Interviewer: The target is a NusG-like N-terminal domain-containing protein from Bacteroidales: MADSEEKNQVSWYAMRDFTRPNAKLPAYKLLAQEGLEVFTPMKEQLKIKNGKRIRENVPVLHDLLFVHGLRDDIDPIVTKTQTLQYRYKKGIQRTPITIVEKEMQRFIHVVRTSDRPKYYLPGELTPDMYGNQVRIVGGPLDTFDGKLLKLRGSKKKYLIVELKGLLSVGVEVSPEYITIE

The starting nanobody, numbered sequentially along its chain, is: QVQLQESGGGLVQAGGSLRLSCAASGRTISNYIMGWYRQAPGKEREFVATIFRDGGTYYADSVKGRFTISRDNAKNTVYLQMNSLKPEDTAVYYCAASNIFADFRLKYPDDALYWGQGTQVTVSS

This is the structural model for those sequences.
């Protein structure tokens, strides 16, 4: 199956959830209940329950989530759960997509510190949509670097942070913190 | 499964202090986002404080500067230090936990996967 060195290392794995959006036990809850660390971007949603309006957090993307752990801990769950699969690298047989620890921590930090992050799937950001390469000096994203998003008619500046091939997030940055590289 | 048990509630005069504890069992909480909620009679359960795995904290506006959330991973316990208590702080206080990391701060009750039984705090004027 996987190489033995892969199973001996804690990593972030990109996963796919085939449950319906309304499922009682979507993969992010299932994996969390098994005691694993899980990351999925969330959004607020307004629902009506028993005639009352309530707000709750739901995944932005139902079918994409990330789990942190050993293959030995995750594989048994995947084996018994028909609606849960690893995402695999293209052109490499049965090799799960992993995210380097530092890259995931940076992505989670950006998501956690932004009030209104905007997410982009692969293909939604084309090369012509990127502006200058910048470094952030000061503020909540101090030391971050990345490309700005080109926006017509807006004075707001958005930094793009990527999990390559999977997901990008755009977050507003105050111009005073931006240093062009 | 994680089980959470609060303690430390009681009756206190306005301006006083209390320290709530939330002991966890079943799993270590070092990888969990932990939080406190409260519910006054006839009101919805409301967010009070969150502590993230990395030690970052977040508070409701109504308690900022008066309440401090902290954790002791060696004791598998979370604390809420409540100072300068007011009658409007009277409520049942609940400990909550999640190991789903996202941009939420246990802001809504449905964000929590695990709940304690609650401890009563009553602040007399």
């Amino acid at each position: 199956m996987a190489d033995s060195e892969e199973k001996n290392q804690v990593s972030w794995y990109a996963m796919r959830d085939f449950t319906r959006p309304n499922a009682k036990l979507p993969a992010y809850k299932l994996l969390a209940q098994e005691g694993l660390e899980v990351f999925t971007p969330m959004k607020e949603q307004l629902k009506i329950k028993n005639g009352k309006r309530i707000r709750e957090n739901v995944p932005v993307l139902h079918d994409l989530l990330f789990v942190h752990g050993l293959r030995d801990d995750i594989d048994p769950i995947v084996t018994k759960t028909q609606t849960l699969q690893y995402r695999y690298k293209k052109g490499i047989q049965r090799t799960p997509i992993t995210i380097v620890e530092k890259e995931m921590q940076r992505f989670i930090h950006v998501v956690r510190t932004s009030d209104r992050p905007k997410y982009y799937l692969p293909g939604e950001l084309t090369p012509d949509m990127y502006g200058n390469q910048v470094r952030i000096v000061g503020g909540p994203l101090d030391t971050f670097d990345g490309k700005l998003l080109k926006l017509r008619g807006s004075k707001k500046k958005y930094l793009i942070v990527e999990l390559k091939g999977l997901l990008s997030v755009g977050v507003e940055v105050s111009p005073e913190y931006i240093t062009i590289e | 499964q994680v089980q959470l048990q609060e303690s430390g509630g009681g009756l206190v005069q306005a301006g006083g202090s209390l320290r709530l504890s939330c002991a966890a069992s079943g799993r270590t909480i070092s990888n969990y986002i932990m939080g406190w909620y409260r519910q006054a009679p006839g009101k919805e359960r409301e967010f009070v404080a969150t502590i993230f795995r990395d030690g970052g904290t977040y508070y409701a506006d109504s308690v900022k500067g008066r309440f401090t959330i902290s954790r002791d991973n060696a004791k598998n316990t979370v604390y809420l230090q409540m100072n300068s208590l007011k009658p409007e702080d009277t409520a049942v206080y609940y400990c909550a936990a999640s190991n789903i990391f996202a941009d939420f701060r246990l802001k809504y009750p449905d964000d929590a996967l695990y709940w304690g039984q609650g401890t009563q705090v009553t602040v007399s004027s």

Designer: Every structure and binding outcome here is computed rather than measured.

Interviewer: What does Arg27Leu do in the binder's CDR1?

Designer: It is predicted to be damaging, so the starting design remains the current lead. Arginine hydrogen-bonds to the target's Glu34 backbone and rests against Gly35. Leucine's side chain cannot make that bond, and its placement is uncertain.

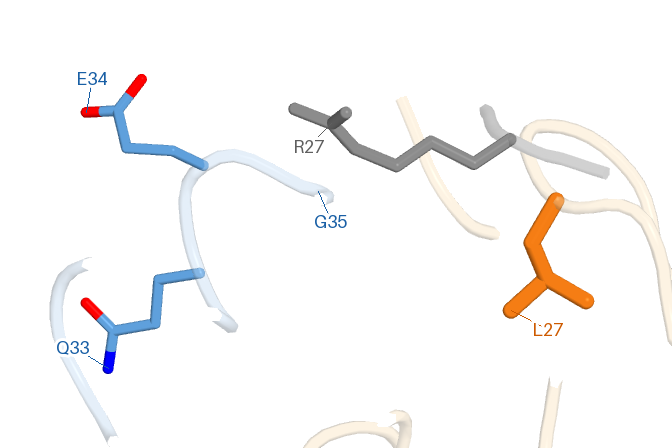
Arg27Leu is shown with the old side chain gray, the new one orange, and target Gln33, Glu34 and Gly35 blue. Each close-up shows one of several predicted models, with close polar atoms joined by dashes; the text counts only contacts that most of the models share.

Interviewer: And Phe101Leu, in CDR3?

Designer: That is predicted to bind better and becomes the current lead. Leucine keeps contact with target Glu37 and Phe39 and adds Trp12 and Val38. Backbone pairing with Val38 survives, though pairing with Thr40 goes, as does the salt bridge from binder Glu44 to target Lys52. The smaller hydrophobic side chain may fit this surface more comfortably.

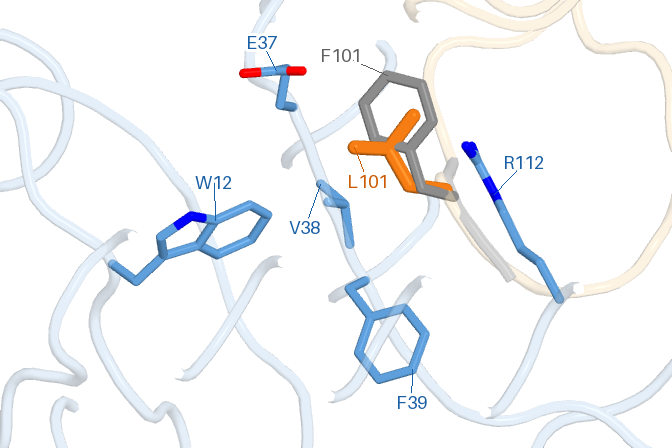
Phe101Leu is shown with target Trp12, Glu37, Val38 and Phe39.

Interviewer: What about Asn31Arg in CDR1?

Designer: It is predicted to be tolerated, with no clear gain, and is not kept. Simple contact with target Glu37 becomes a salt bridge, but pairing these charges brings no evident benefit here.

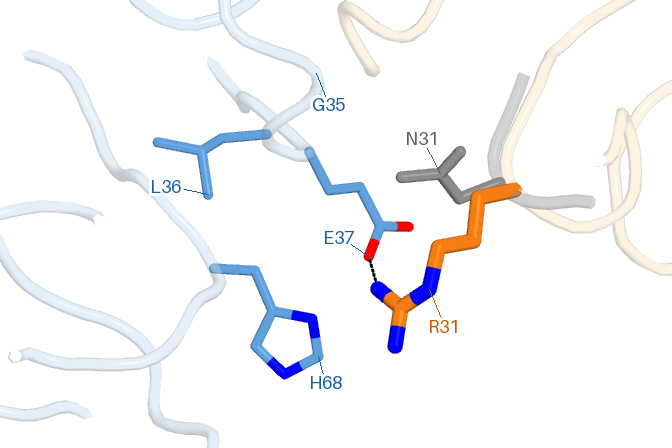
Asn31Arg appears beside target Gly35, Leu36, Glu37 and His68.

Interviewer: The next step combines Ala102Ser, Phe104Leu and Asp110Asn in CDR3.

Designer: Together they are predicted to be advantageous, and all are kept. Position 102 trades contact with target Met42 for a hydrogen bond to the Thr40 backbone. Position 104 still touches target Met42 and Asn57, while binder Leu101 loses Phe39. At 110, a negative charge near target Glu56 gives way to a hydrogen bond with it. Relieving repulsion plausibly helps, but this step cannot apportion credit.

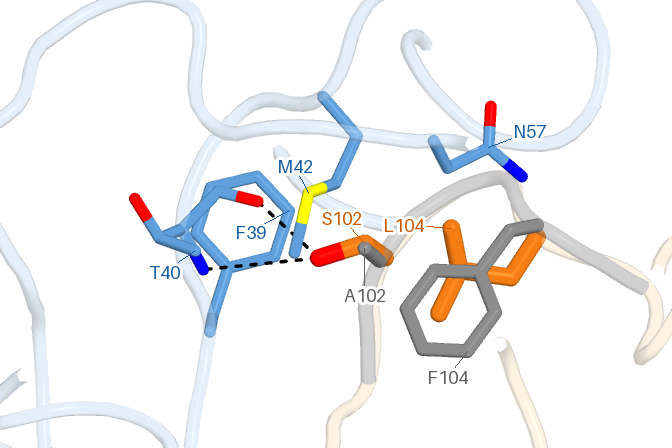
Ala102Ser and Phe104Leu are shown with target Phe39, Thr40, Met42 and Asn57.

Interviewer: How does Arg27Lys fare?

Designer: It is predicted to bind worse and is dropped. Lysine holds neither of arginine's contacts with target Glu34 and Gly35, and binder Asn110 loses its packing against target Glu56. Positive charge alone seems insufficient at 27.

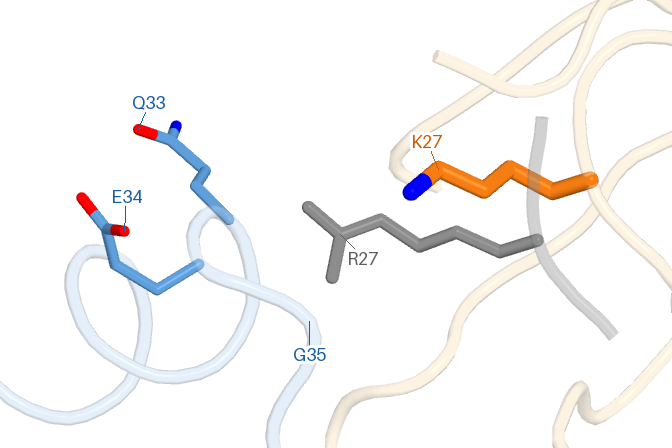
Arg27Lys appears with target Gln33, Glu34 and Gly35.

Interviewer: And Asn31Arg again, on the current lead?

Designer: This time it is predicted to be advantageous and is carried forward. Both side chains simply lie against target Glu37, so the contacts do not explain the gain. A substitution's value can depend on the sequence around it.

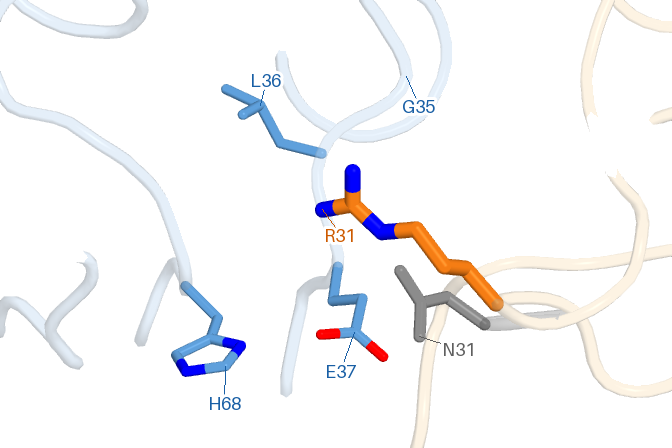
Asn31Arg is drawn with target Gly35, Leu36, Glu37 and His68.

Interviewer: What happens with Phe52Arg in CDR2?

Designer: Binding is predicted to worsen, so phenylalanine stays. Its ring rests against target Arg112, whereas arginine brings a like charge close. Binder Asp103 also loses target Val111, and binder Arg105 loses its hydrogen bond to the Arg112 backbone. Repulsion may be responsible in this setting.

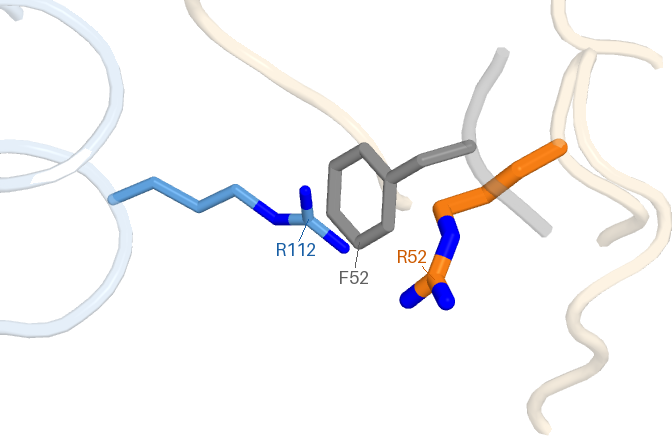
Phe52Arg is shown beside target Arg112.

Interviewer: Back in CDR3, what about Leu104Met?

Designer: It is predicted to be damaging and is set aside. Leucine touches target Met42 and Asn57, while methionine reaches only Met42. The bridge from binder Glu44 to target Lys52, present again in the current lead, also disappears.

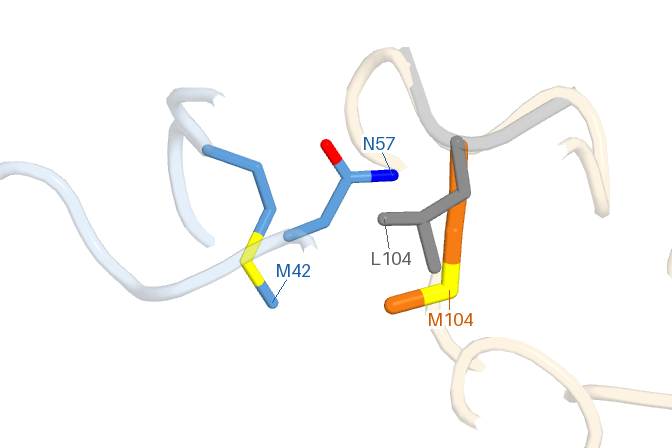
Leu104Met appears with target Met42 and Asn57.

Interviewer: And Leu104Ile?

Designer: This is also predicted to bind worse, so leucine remains. Isoleucine touches the same target residues, Met42 and Asn57, which leaves the loss unexplained.

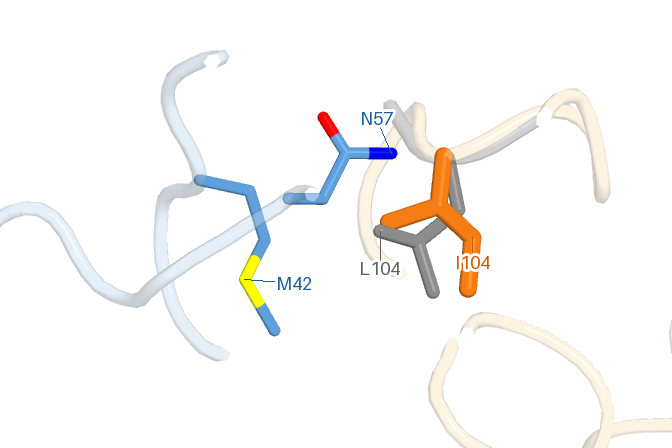
Leu104Ile is drawn with target Met42 and Asn57.

Interviewer: What comes of combining Phe52Arg with the CDR3 substitutions Leu106Met and Leu113Val?

Designer: The combination is predicted to bind better and becomes the current lead. Valine settles against target Ala32 and Gln33, where leucine only grazes Ala32, and binder Tyr114 gains hydrogen bonds to both backbones. Binder Gln1 meets target Glu34, though binder Arg27 and Arg105 lose their bonds to the target backbone.

Position 106 has no stable contact before or after, and binder Arg52 makes no lasting contact with target Arg112. A closer fit against the helix may drive the gain, but no variant isolates valine.

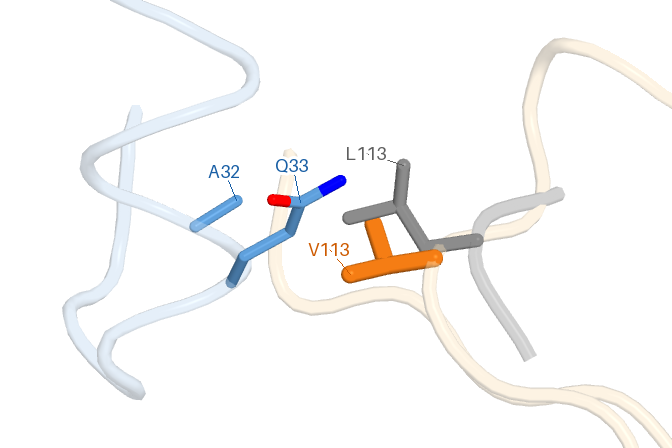
Leu113Val is shown with target Ala32 and Gln33.

Interviewer: How about Tyr108Phe in CDR3?

Designer: It is predicted to be neutral and is not adopted. The hydrogen bond to target Glu44 goes, but the ring still lies against Glu44, Arg55, Glu56 and Asn57, and binder Lys107 gains packing with that same Glu44. The hydroxyl appears dispensable.

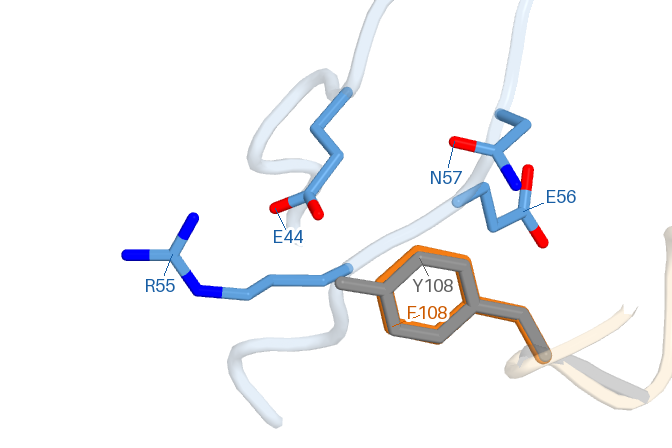
Tyr108Phe appears with target Glu44, Arg55, Glu56 and Asn57.

Interviewer: What does Leu104Tyr do?

Designer: Predicted binding is about the same, and the current lead stands. Leucine now touches target Arg112, while tyrosine finds no lasting partner, suggesting that this contact contributes little.

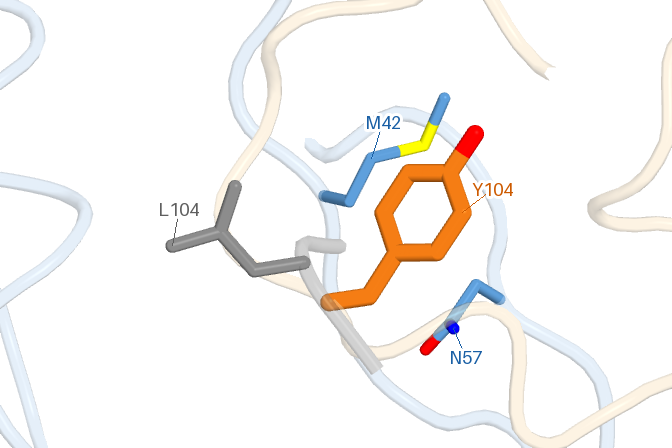
Leu104Tyr is shown with target Met42 and Asn57, the old binder laid onto the new pose.

Interviewer: How does Tyr108Arg fare?

Designer: It is predicted to be damaging, so tyrosine stays. Arginine forms a salt bridge with target Glu44 but gives up Arg55, Glu56 and Asn57, and binder Lys107 loses its own bridge to that glutamate. A ring spread across these strands seems to matter more than a charge competing for an occupied partner.

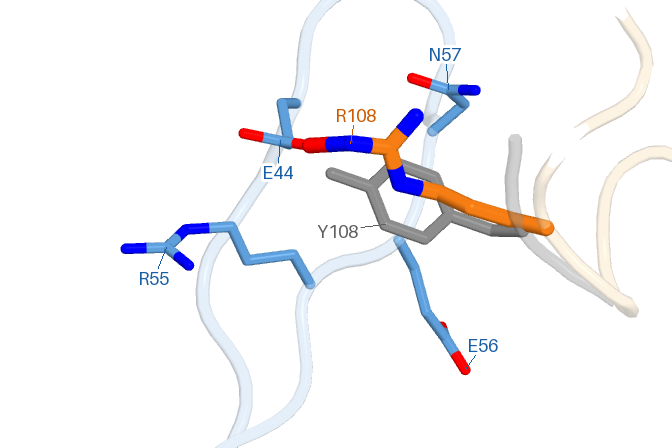
Tyr108Arg is drawn with target Glu44, Arg55, Glu56 and Asn57.

Interviewer: And Leu104Val?

Designer: It is predicted to be tolerated, without improvement, so leucine stays. Valine preserves the contact with target Arg112. Binder Tyr114 gains a hydrogen bond to the target's Gly35 backbone, while binder Gln1 leaves target Glu34.

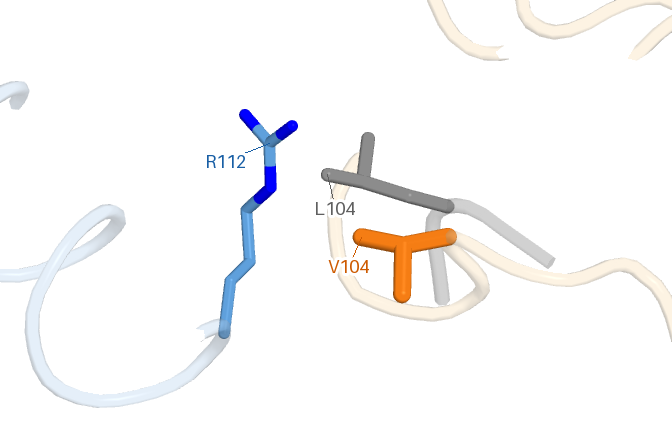
Leu104Val appears beside target Arg112.

Interviewer: What about Ile33Asp in CDR1?

Designer: That is predicted to be advantageous and becomes the current lead. Isoleucine has no consistent partner, whereas aspartate forms a salt bridge with target Arg112. Binder Arg52 and Ser102 also gain hydrogen bonds with that residue, and binder Asp103 meets target Pro41, though Ser102 releases target Thr40. The new negative charge may both hold Arg112 and ease its repulsion with binder Arg52.

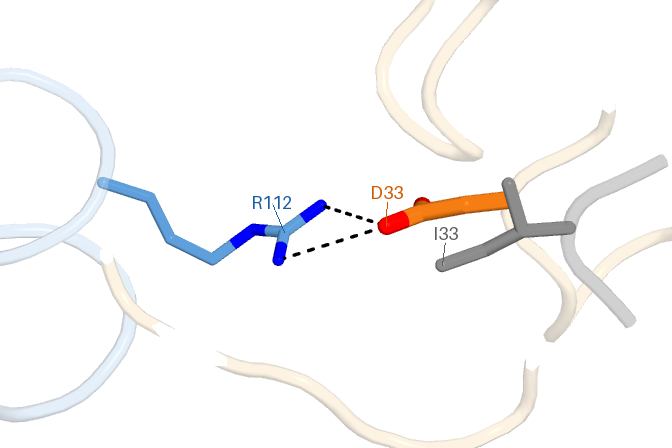
Ile33Asp is shown with target Arg112.

Interviewer: What happens with Leu104Phe?

Designer: Predicted binding hardly changes, and leucine is retained. In the current lead it touches target Met42, Lys43 and Asn57, and the ring keeps all but Lys43. Binder Ser102 regains target Thr40, while binder Asp103 loses packing with target Pro41 and Tyr119, so the changes may cancel.

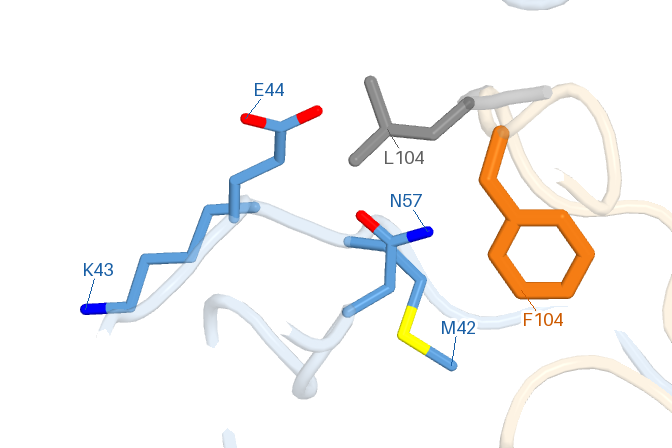
Leu104Phe is drawn with target Met42, Lys43, Glu44 and Asn57.

Interviewer: And Arg52Tyr in CDR2, together with Asn99Ile and Asn110His in CDR3?

Designer: This step is predicted to bind far worse, and none of it is kept. Isoleucine retains backbone pairing with target Val38 but loses asparagine's hydrogen bonds to the Ala32 and Leu36 backbones. Tyrosine only brushes target Arg112, giving up the bond to its backbone, and histidine touches target Glu56 without bonding to it. Losing these polar links probably outweighs the added packing, though no single substitution can be blamed.

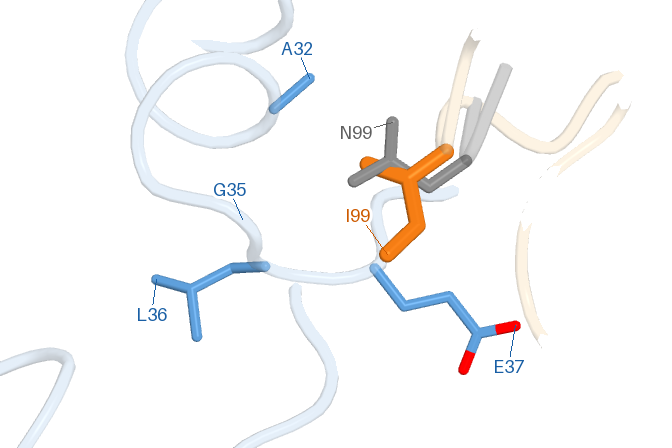
Asn99Ile appears with target Ala32, Gly35, Leu36 and Glu37.

Interviewer: Which design is best overall?

Designer: The one reached with Ile33Asp, which is predicted to bind far better than the start, with a confidently modelled interface. It also carries Asn31Arg, Phe52Arg, Phe101Leu, Ala102Ser, Phe104Leu, Leu106Met, Asp110Asn and Leu113Val.

Its sequence is: QVQLQESGGGLVQAGGSLRLSCAASGRTISRYDMGWYRQAPGKEREFVATIRRDGGTYYADSVKGRFTISRDNAKNTVYLQMNSLKPEDTAVYYCAASNILSDLRMKYPNDAVYWGQGTQVTVSS

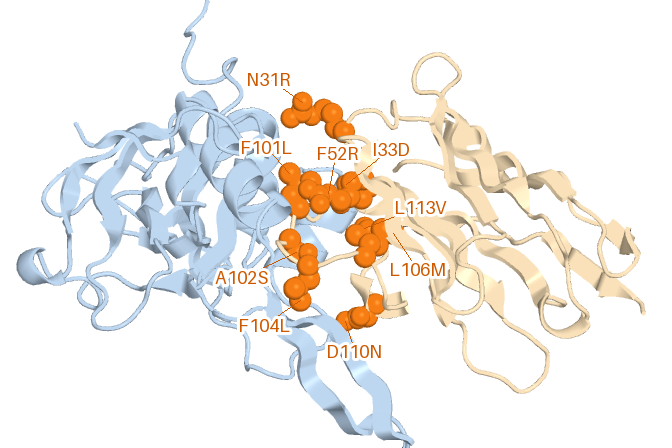
The final complex shows the target in pale blue and the binder in pale orange, with side chains that differ from the start as orange spheres.

Interviewer: What does this target want from a binder?

Designer: The predictions favor an interface carried mainly by CDR3, with leucine at 101 against target Trp12 and an aromatic ring at 108 across target Glu44 and Arg55 to Asn57. Asparagines that hydrogen-bond at 99 and 110, serine at 102 and a compact valine at 113 also look suitable, though that evidence comes from combined substitutions. Nothing tried at 104 beats leucine. In CDR1, the predictions favor arginine at 27 for the target backbone, arginine at 31 beside target Glu37, and aspartate at 33 opposite target Arg112.

They argue against leucine or lysine at 27, methionine or isoleucine at 104, arginine at 108, and stripping the hydrogen bonds at 52, 99 and 110 together. Arginine at 52 is disfavored when introduced alone, so a charge near target Arg112 is best judged with its neighbours.